# Interface mutations in an antibody Fv designed against EspC

The helical surface of EspC, an excreted virulence factor from Actinomycetes, posed a problem of mixed chemistry. Acidic and basic side chains lay close together among small polar and nonpolar residues, so a group suited to one neighbour could conflict with the next. All structures and effects reported here were computed by modelling the interface, not measured.

Target sequence: MSRASSLAAAADYLSEAVRGLAGAARLLDHAGVLGGADSARDLHGRAESLHTDISLAASVAHRAERPEFYDESGRWVGRTDGTEKS

Starting Fv: VH: QVQLVQSGAEVKKPGSSVKVSCKASGGTLSGKYVHWVRQAPGQGLEWMGIILIGKDTKYYNQRFKGRVTITADESTSTAYMELSSLRSEDTAVYYCARVSDYLEATNILNVWGQGTLVTVSS VL: DIVMTQTPLSLSVTPGQPASISCRSSQSLLTHTGYNRLHWYLQKPGQSPQLLIYEASNRASGVPDRFSGSGSGTDFTLKISRVEAEDVGVYYCMQTRLFPFTFGQGTKLEIK

Computed backbone of the complex, before any changes:
């Protein structure tokens, strides 16, 4: 399995964690377990951020596997064109 | 409920730069991704790039080839988009948008700024 | 990049009649876990885009039930069961399966 494929699959499973934590928070609110609901919302936010980070990494890896994504001078642009510090 | 408020319209000459701000009110951008999308007059939507507020993680659509710089100031909950070497075809409304409030789905751009018109003319 | 193709690009509808907009992607938008990363937005004249449908078929909060979405993989449809005057604007599909995110060209809905 390529790096891009592994990252994409991981991102997909992280999106399910986001979905599960959202559902848990709603049900805990309904049950009156307010501390648990607040914890589930915090975990939801952190899972959402991780999902986005890994989705970005997957897209970067996908572009890196395709030579047509180099700039017109033949330089590698996947890493410097939006995946790193500015 | 968070809202995104953008800076006002700008008129620029070719070759110059523009910096558009996007400030969160009623919430925070800390730990959240902010996206930038533009729309030329009479044209469709074009995704420009993304930044994670609070970290230095950024990704730019390769179509802009280093002309776009996206930054953020976490302390003021403000994101910025700077487009350099402006051309007439960069005339557009520039939007900031935020990924998902508390939703089951991910990567939903459901909070949008009001848009900032940037006009590039000689 | 995933190319998103909308048809038709323009649609003129008599009030009270149905409307249907197609969106096709160059790659599957279906995740390993069975969800479609396809969303529909409406941009009313002079306004920012607003979310209508997420993950192909879920209505966003506050969206009337005359709007529905369907489809999977590469072929998606937005339907309006009875068009009203407030529905005028440009409809966009958007994929969030792979960065960079991409939009369809838009479908302009007008009342005739």

Numbering is sequential along each chain, and antibody residues are marked heavy or light. Each trial was compared with the parent sequence, the best design at that point.

## 1. Heavy E104W and light T31N

Heavy E104 formed a salt bridge with target R26 and lay against R19 and A22, while light T31 touched target D12. The double mutant was predicted to underperform the parent sequence and was dropped.

The tryptophan rested on target A22, G23 and R26 without the charge pair, and the asparagine still touched D12. Hydrogen bonds to target S15 and R63 disappeared elsewhere. Losing the salt bridge was a plausible cost, although neither mutation was isolated.

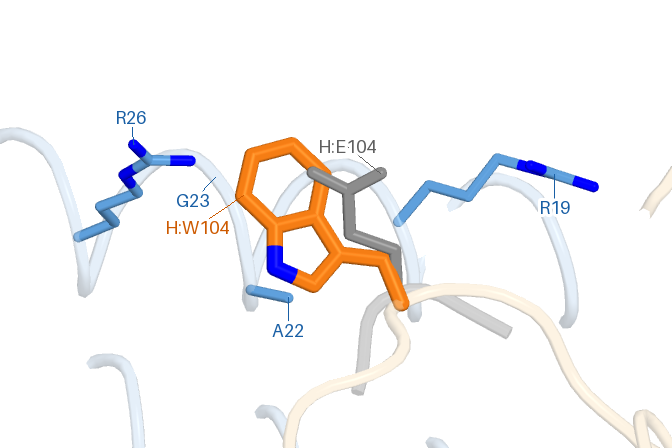
Heavy E104W, with the old side chain in gray, the new in orange, and target R19, A22, G23 and R26 in blue. In every panel, a dashed line is a polar contact in that particular model; the discussion ignores those that don't recur across predictions.

## 2. Light Y35R

Light Y35, in CDR-L1, lay across target E16 and R19. When arginine was tried, modelled binding held steady, and the tyrosine was retained.

Arginine kept both contacts and formed a salt bridge with E16, but placed its positive charge near R19. Attraction and repulsion may have cancelled.

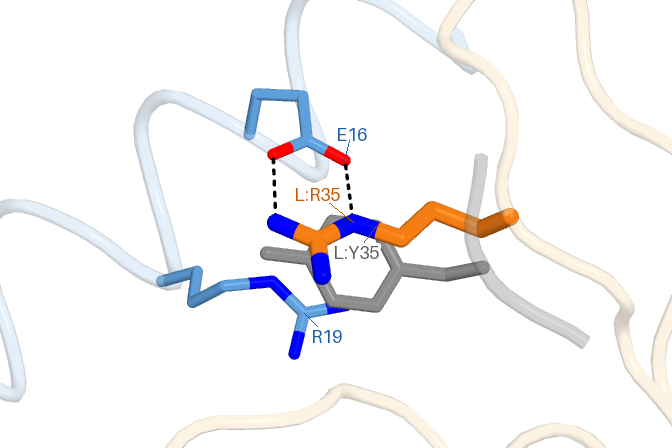
Light Y35R with target E16 and R19.

## 3. Heavy T106Q and light T33R

Heavy T106, in CDR-H3, sat against target S15, V18 and H51. Light T33 touched target D12, Y13 and E16, hydrogen bonding to the last. Assessed together, the mutations fell far below the parent sequence in predicted binding and were discarded.

The antibody could not be placed reliably on the target. Either longer side chain may have crowded a space that accommodated threonine.

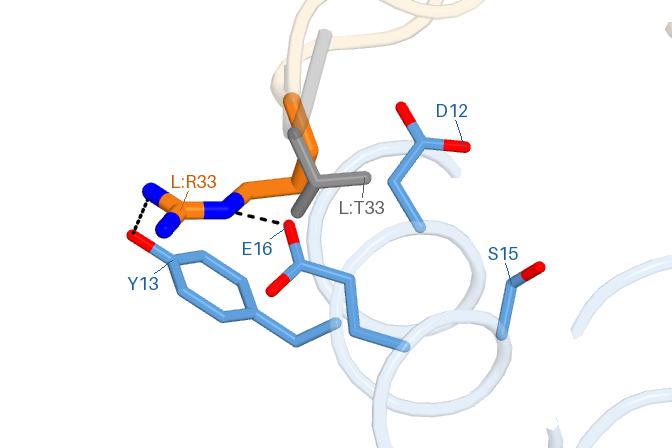
Light T33R with target D12, Y13, S15 and E16.

## 4. Heavy V99A and heavy T106R

Heavy V99 only grazed target E48, whereas heavy T106 contacted target S15, V18 and H51. With these mutations, the antibody was expected to bind far less avidly, and the parent sequence stood.

Again no dependable arrangement emerged. This trial and the previous one both lengthened heavy residue 106, suggesting limited room there, although each included a second mutation.

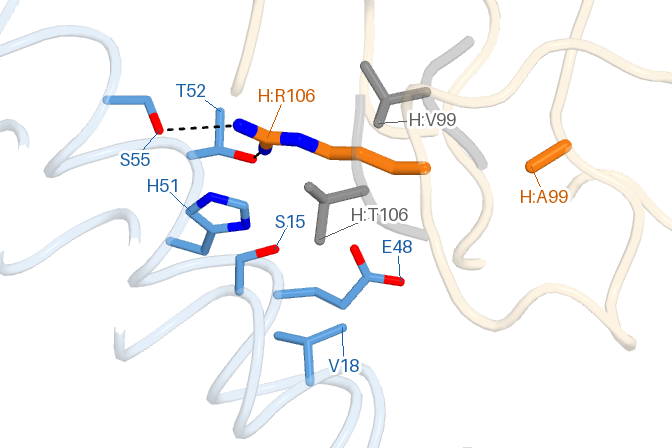
Heavy T106R and V99A with target S15, V18, E48, H51, T52 and S55.

## 5. Heavy T106V

Heavy T106, lying against target S15, V18 and H51, was next mutated alone. The computed effect on binding was an improvement, and heavy T106V entered the parent sequence.

Valine touched the same residues, while heavy Y33 gained contact with target S49 and light L98 lost contact with target H62. Valine has threonine's branched shape with a methyl in place of the hydroxyl, which probably suited the nonpolar V18 without demanding much more room.

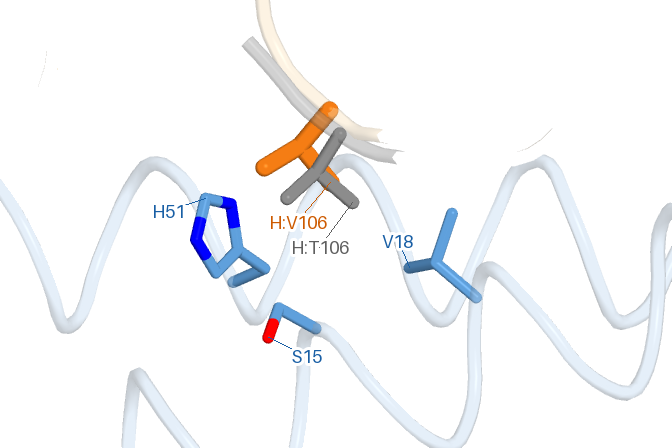
Heavy T106V with target S15, V18 and H51.

## 6. Light R97K and light L98Q

In CDR-L3, light R97 formed a salt bridge with target D12, and light L98 rested on target S59. The model indicated that the mutations left the interface about as strong as before, and they were not adopted.

Lysine made no persistent contact, and glutamine only brushed target S59, H62 and Y70. The bridge from heavy E104 to target R26 also disappeared. The contacts did not explain this tolerance, but neither salt bridge appeared indispensable.

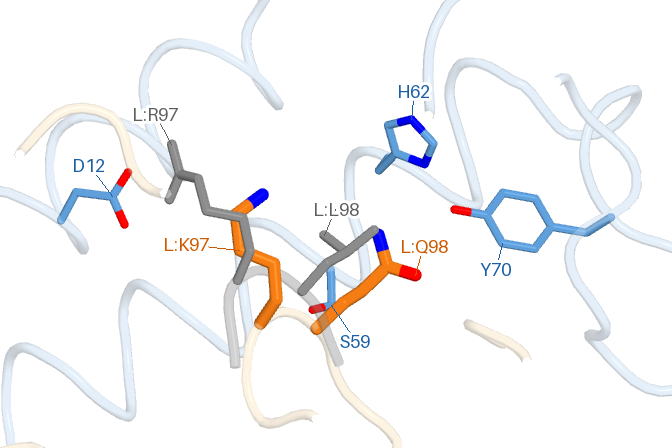
Light L98Q and R97K with target D12, S59, H62 and Y70.

## 7. Heavy Y59I and light Y35D

Heavy Y59 contacted target L56, and light Y35 spanned target E16 and R19. This pair of mutations was predicted to underperform the parent sequence by a wide margin and was rejected.

Isoleucine still touched L56. Aspartate paired with R19 but approached the like charge of E16 and gave up the tyrosine's packing. Repulsion or the loss of either aromatic ring could have contributed.

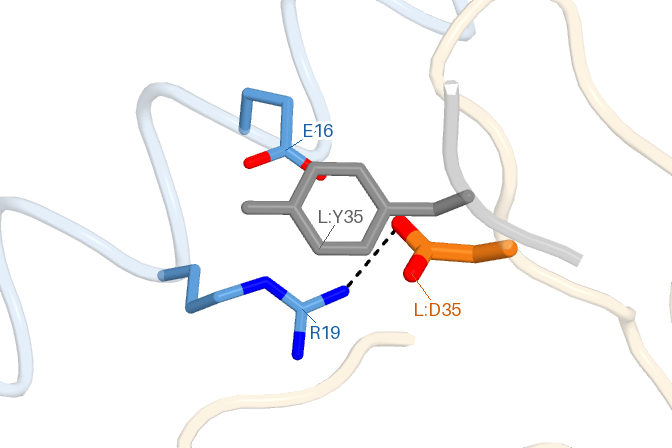
Light Y35D with target E16 and R19.

## 8. Heavy K55Y

Heavy K55, in CDR-H2, had no lasting contact with the target. When tyrosine was tried, modelled binding dropped sharply, so the lysine stayed.

The ring lay against target G45 and R46. Heavy T57 gained contacts with target S49 and T52, while heavy Y33 lost its packing against S49. The added contacts did not account for the decline, which might have reflected an unfavorable shift of the loop or the lost positive charge.

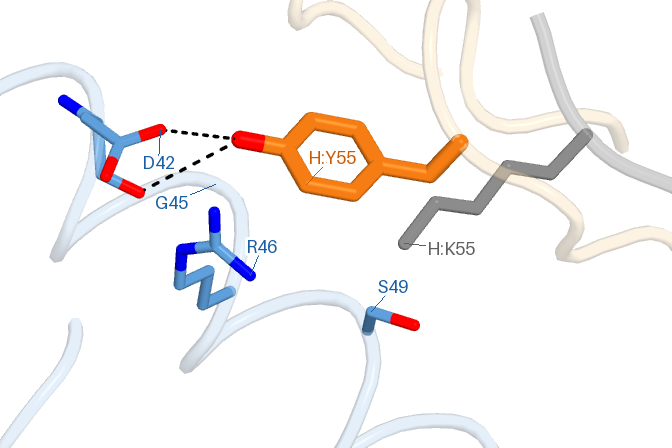
Heavy K55Y with target D42, G45, R46 and S49.

## 9. Heavy N107L

Heavy N107 made only glancing contact with target H51. On assessment, the leucine variant was predicted to perform like the parent sequence and was not carried forward.

Leucine settled against target H51 and T52, so additional nonpolar contact here was apparently insufficient by itself.

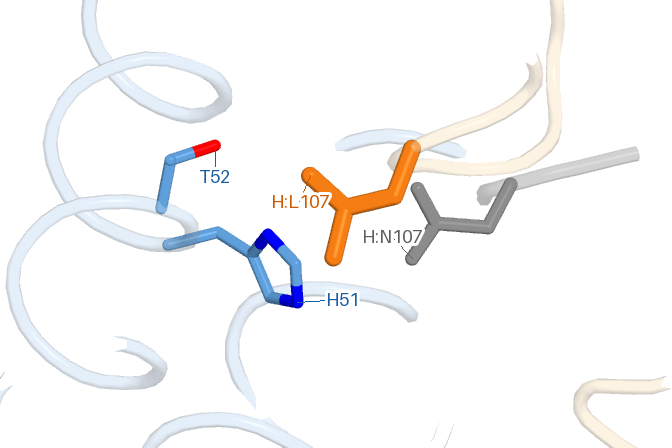
Heavy N107L with target H51 and T52.

## 10. Light Y35F and light F99M

Light Y35 touched target E16 and R19. Light F99 covered target S55, L56 and S59, with a backbone hydrogen bond to S59. With both mutations, the antibody was expected to bind much less avidly, and neither was kept.

Phenylalanine preserved the packing at light position 35, but methionine merely skimmed target T52, S55 and S59 and lacked the hydrogen bond. This suggested a role for the light F99 ring, although a cost from removing the tyrosine hydroxyl could not be excluded.

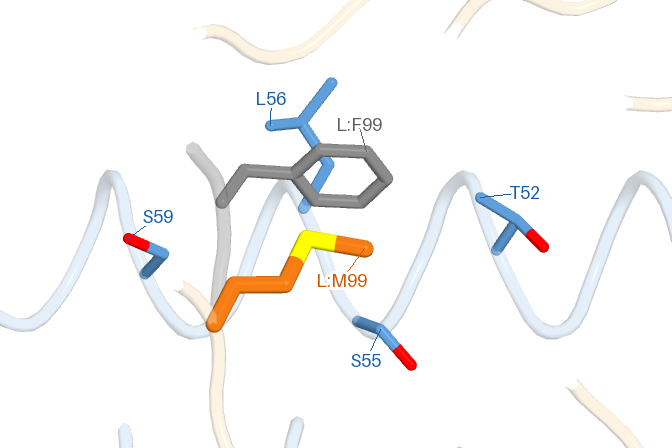
Light F99M with target T52, S55, L56 and S59.

## 11. Heavy L52R and heavy N107I

Heavy L52 scarcely reached target S49, and heavy N107 was similarly marginal at target H51. The computed effect of the pair was an improvement, and both mutations joined the parent sequence.

Arginine hydrogen bonded to S49 and formed a salt bridge with target D53, while isoleucine lay against H51. The backbone hydrogen bond from heavy L103 to target H44, seen in the starting design, returned. The new charge pair was a plausible explanation, given the neutral result for heavy N107L, but isoleucine differs from leucine in shape and may also have contributed.

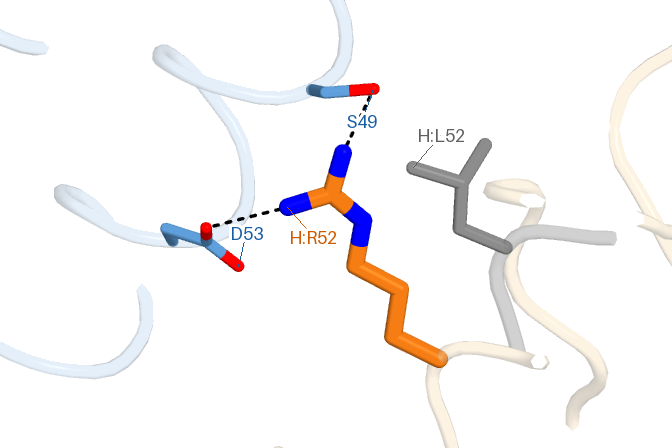
Heavy L52R with target S49 and D53.

## 12. Heavy L103S

Heavy L103, in CDR-H3, engaged target H44 through a backbone hydrogen bond. The model indicated that serine strengthened the interface, and the mutation was carried forward.

The backbone bond persisted. Salt bridges appeared from light D1 to target R63 and from light R37 to target D12, while heavy Q62 lost contact with target G74 and heavy E104 with target R19. The leucine side chain had no evident packing partner, so a small polar replacement may have let the antibody settle differently.

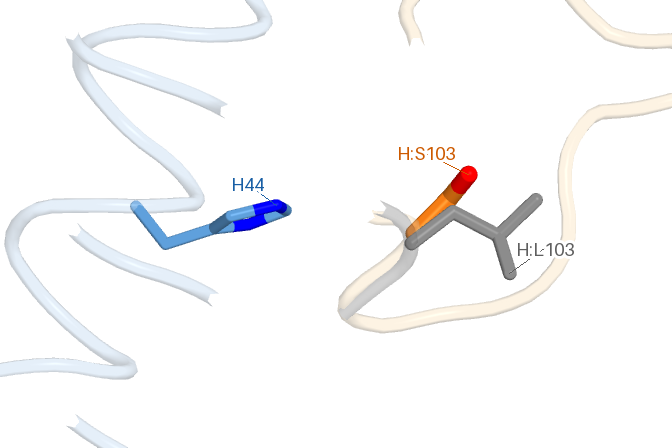
Heavy L103S with target H44.

## 13. Heavy Y102D

Heavy Y102 rested against target R41. The aspartate variant roughly matched the parent sequence in predicted binding, and the tyrosine was retained.

Aspartate formed no salt bridge with R41 and only grazed target A22 and H44. The aromatic contact therefore seemed to contribute little.

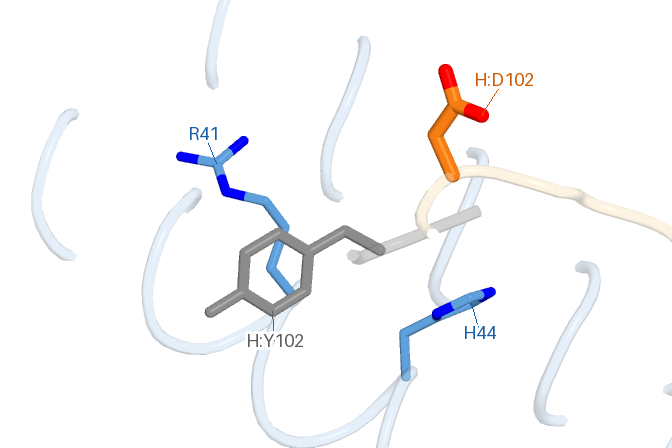
Heavy Y102D with target R41 and H44.

## 14. Heavy V99H

Heavy V99 lay just within reach of target E48. When histidine was tried, modelled binding fell steeply, and the mutation was discarded.

Histidine engaged E48 no better, while the bonds from heavy S103 to target H44 and from light R37 to target D12 were lost. Valine may have supported the shape of CDR-H3, a reading also compatible with the alanine variant in trial 4.

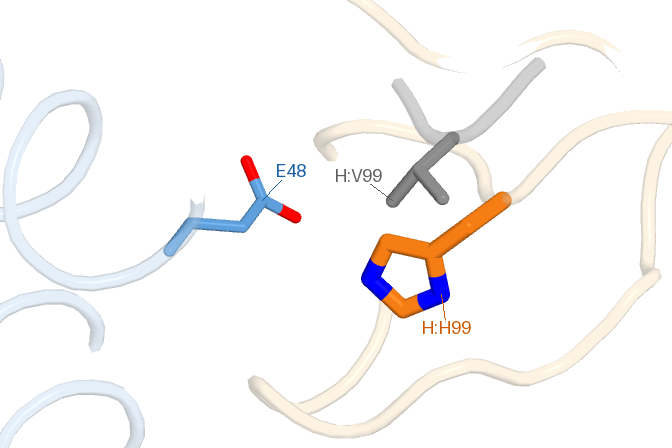
Heavy V99H with target E48.

## 15. Heavy S103Y and light T31K

Heavy S103 made a backbone hydrogen bond to target H44, and light T31 touched target D12. With these mutations, the antibody was expected to bind far less avidly, and the parent sequence was kept.

Tyrosine preserved the backbone bond, lysine added a salt bridge to D12, and heavy G31 gained a backbone bond to target S49. However, light H32 lost its backbone bond to D12 and its contact with target A9, and heavy R52 lost its bond to S49. Either larger side chain may have displaced established interactions.

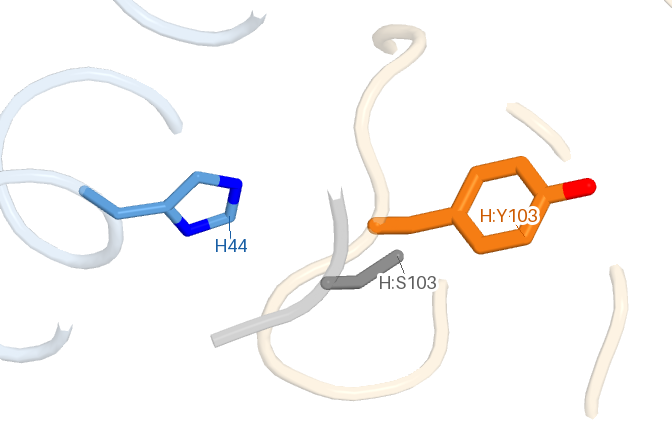
Heavy S103Y with target H44.

## Final design and preferences of the site

The best design carried heavy L52R, L103S, T106V and N107I with an unchanged light chain. It was predicted to bind far better than the starting Fv, and its interface was modelled with confidence.

Final Fv: VH: QVQLVQSGAEVKKPGSSVKVSCKASGGTLSGKYVHWVRQAPGQGLEWMGIIRIGKDTKYYNQRFKGRVTITADESTSTAYMELSSLRSEDTAVYYCARVSDYSEAVIILNVWGQGTLVTVSS VL: DIVMTQTPLSLSVTPGQPASISCRSSQSLLTHTGYNRLHWYLQKPGQSPQLLIYEASNRASGVPDRFSGSGSGTDFTLKISRVEAEDVGVYYCMQTRLFPFTFGQGTKLEIK

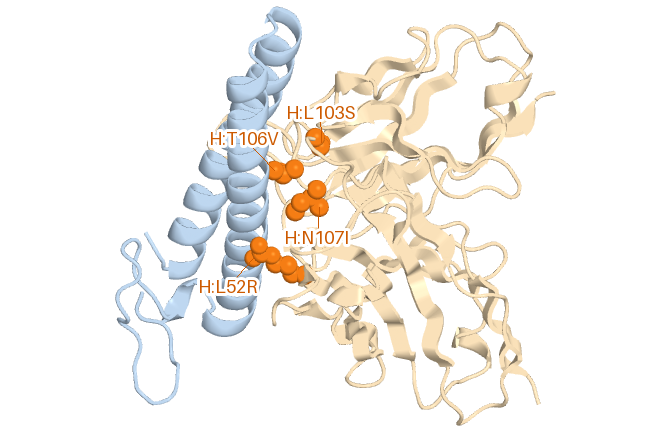
The final complex, with the target in pale blue, the antibody in pale orange, and side chains differing from the start as orange spheres.

In the heavy chain, the predictions favored a compact nonpolar residue at 106 against target S15, V18 and H51, and a small polar residue at 103, where the bond to target H44 used the backbone. They also favored arginine at heavy 52, facing target S49 and D53, together with isoleucine at heavy 107. Heavy V99 and K55 were best left alone despite making little direct contact.

In the light chain, the favored design kept T31, H32 and T33 around target D12 and E16, light Y35 across target E16 and R19, and the aromatic light F99 on target S55, L56 and S59, although this evidence came mostly from paired mutations.

The predictions disfavored variants with long polar side chains at heavy 106 or added bulk at light 31 and 33. A new salt bridge gave no predicted benefit in variants where it came with a nearby like charge or with the loss of existing hydrogen bonds.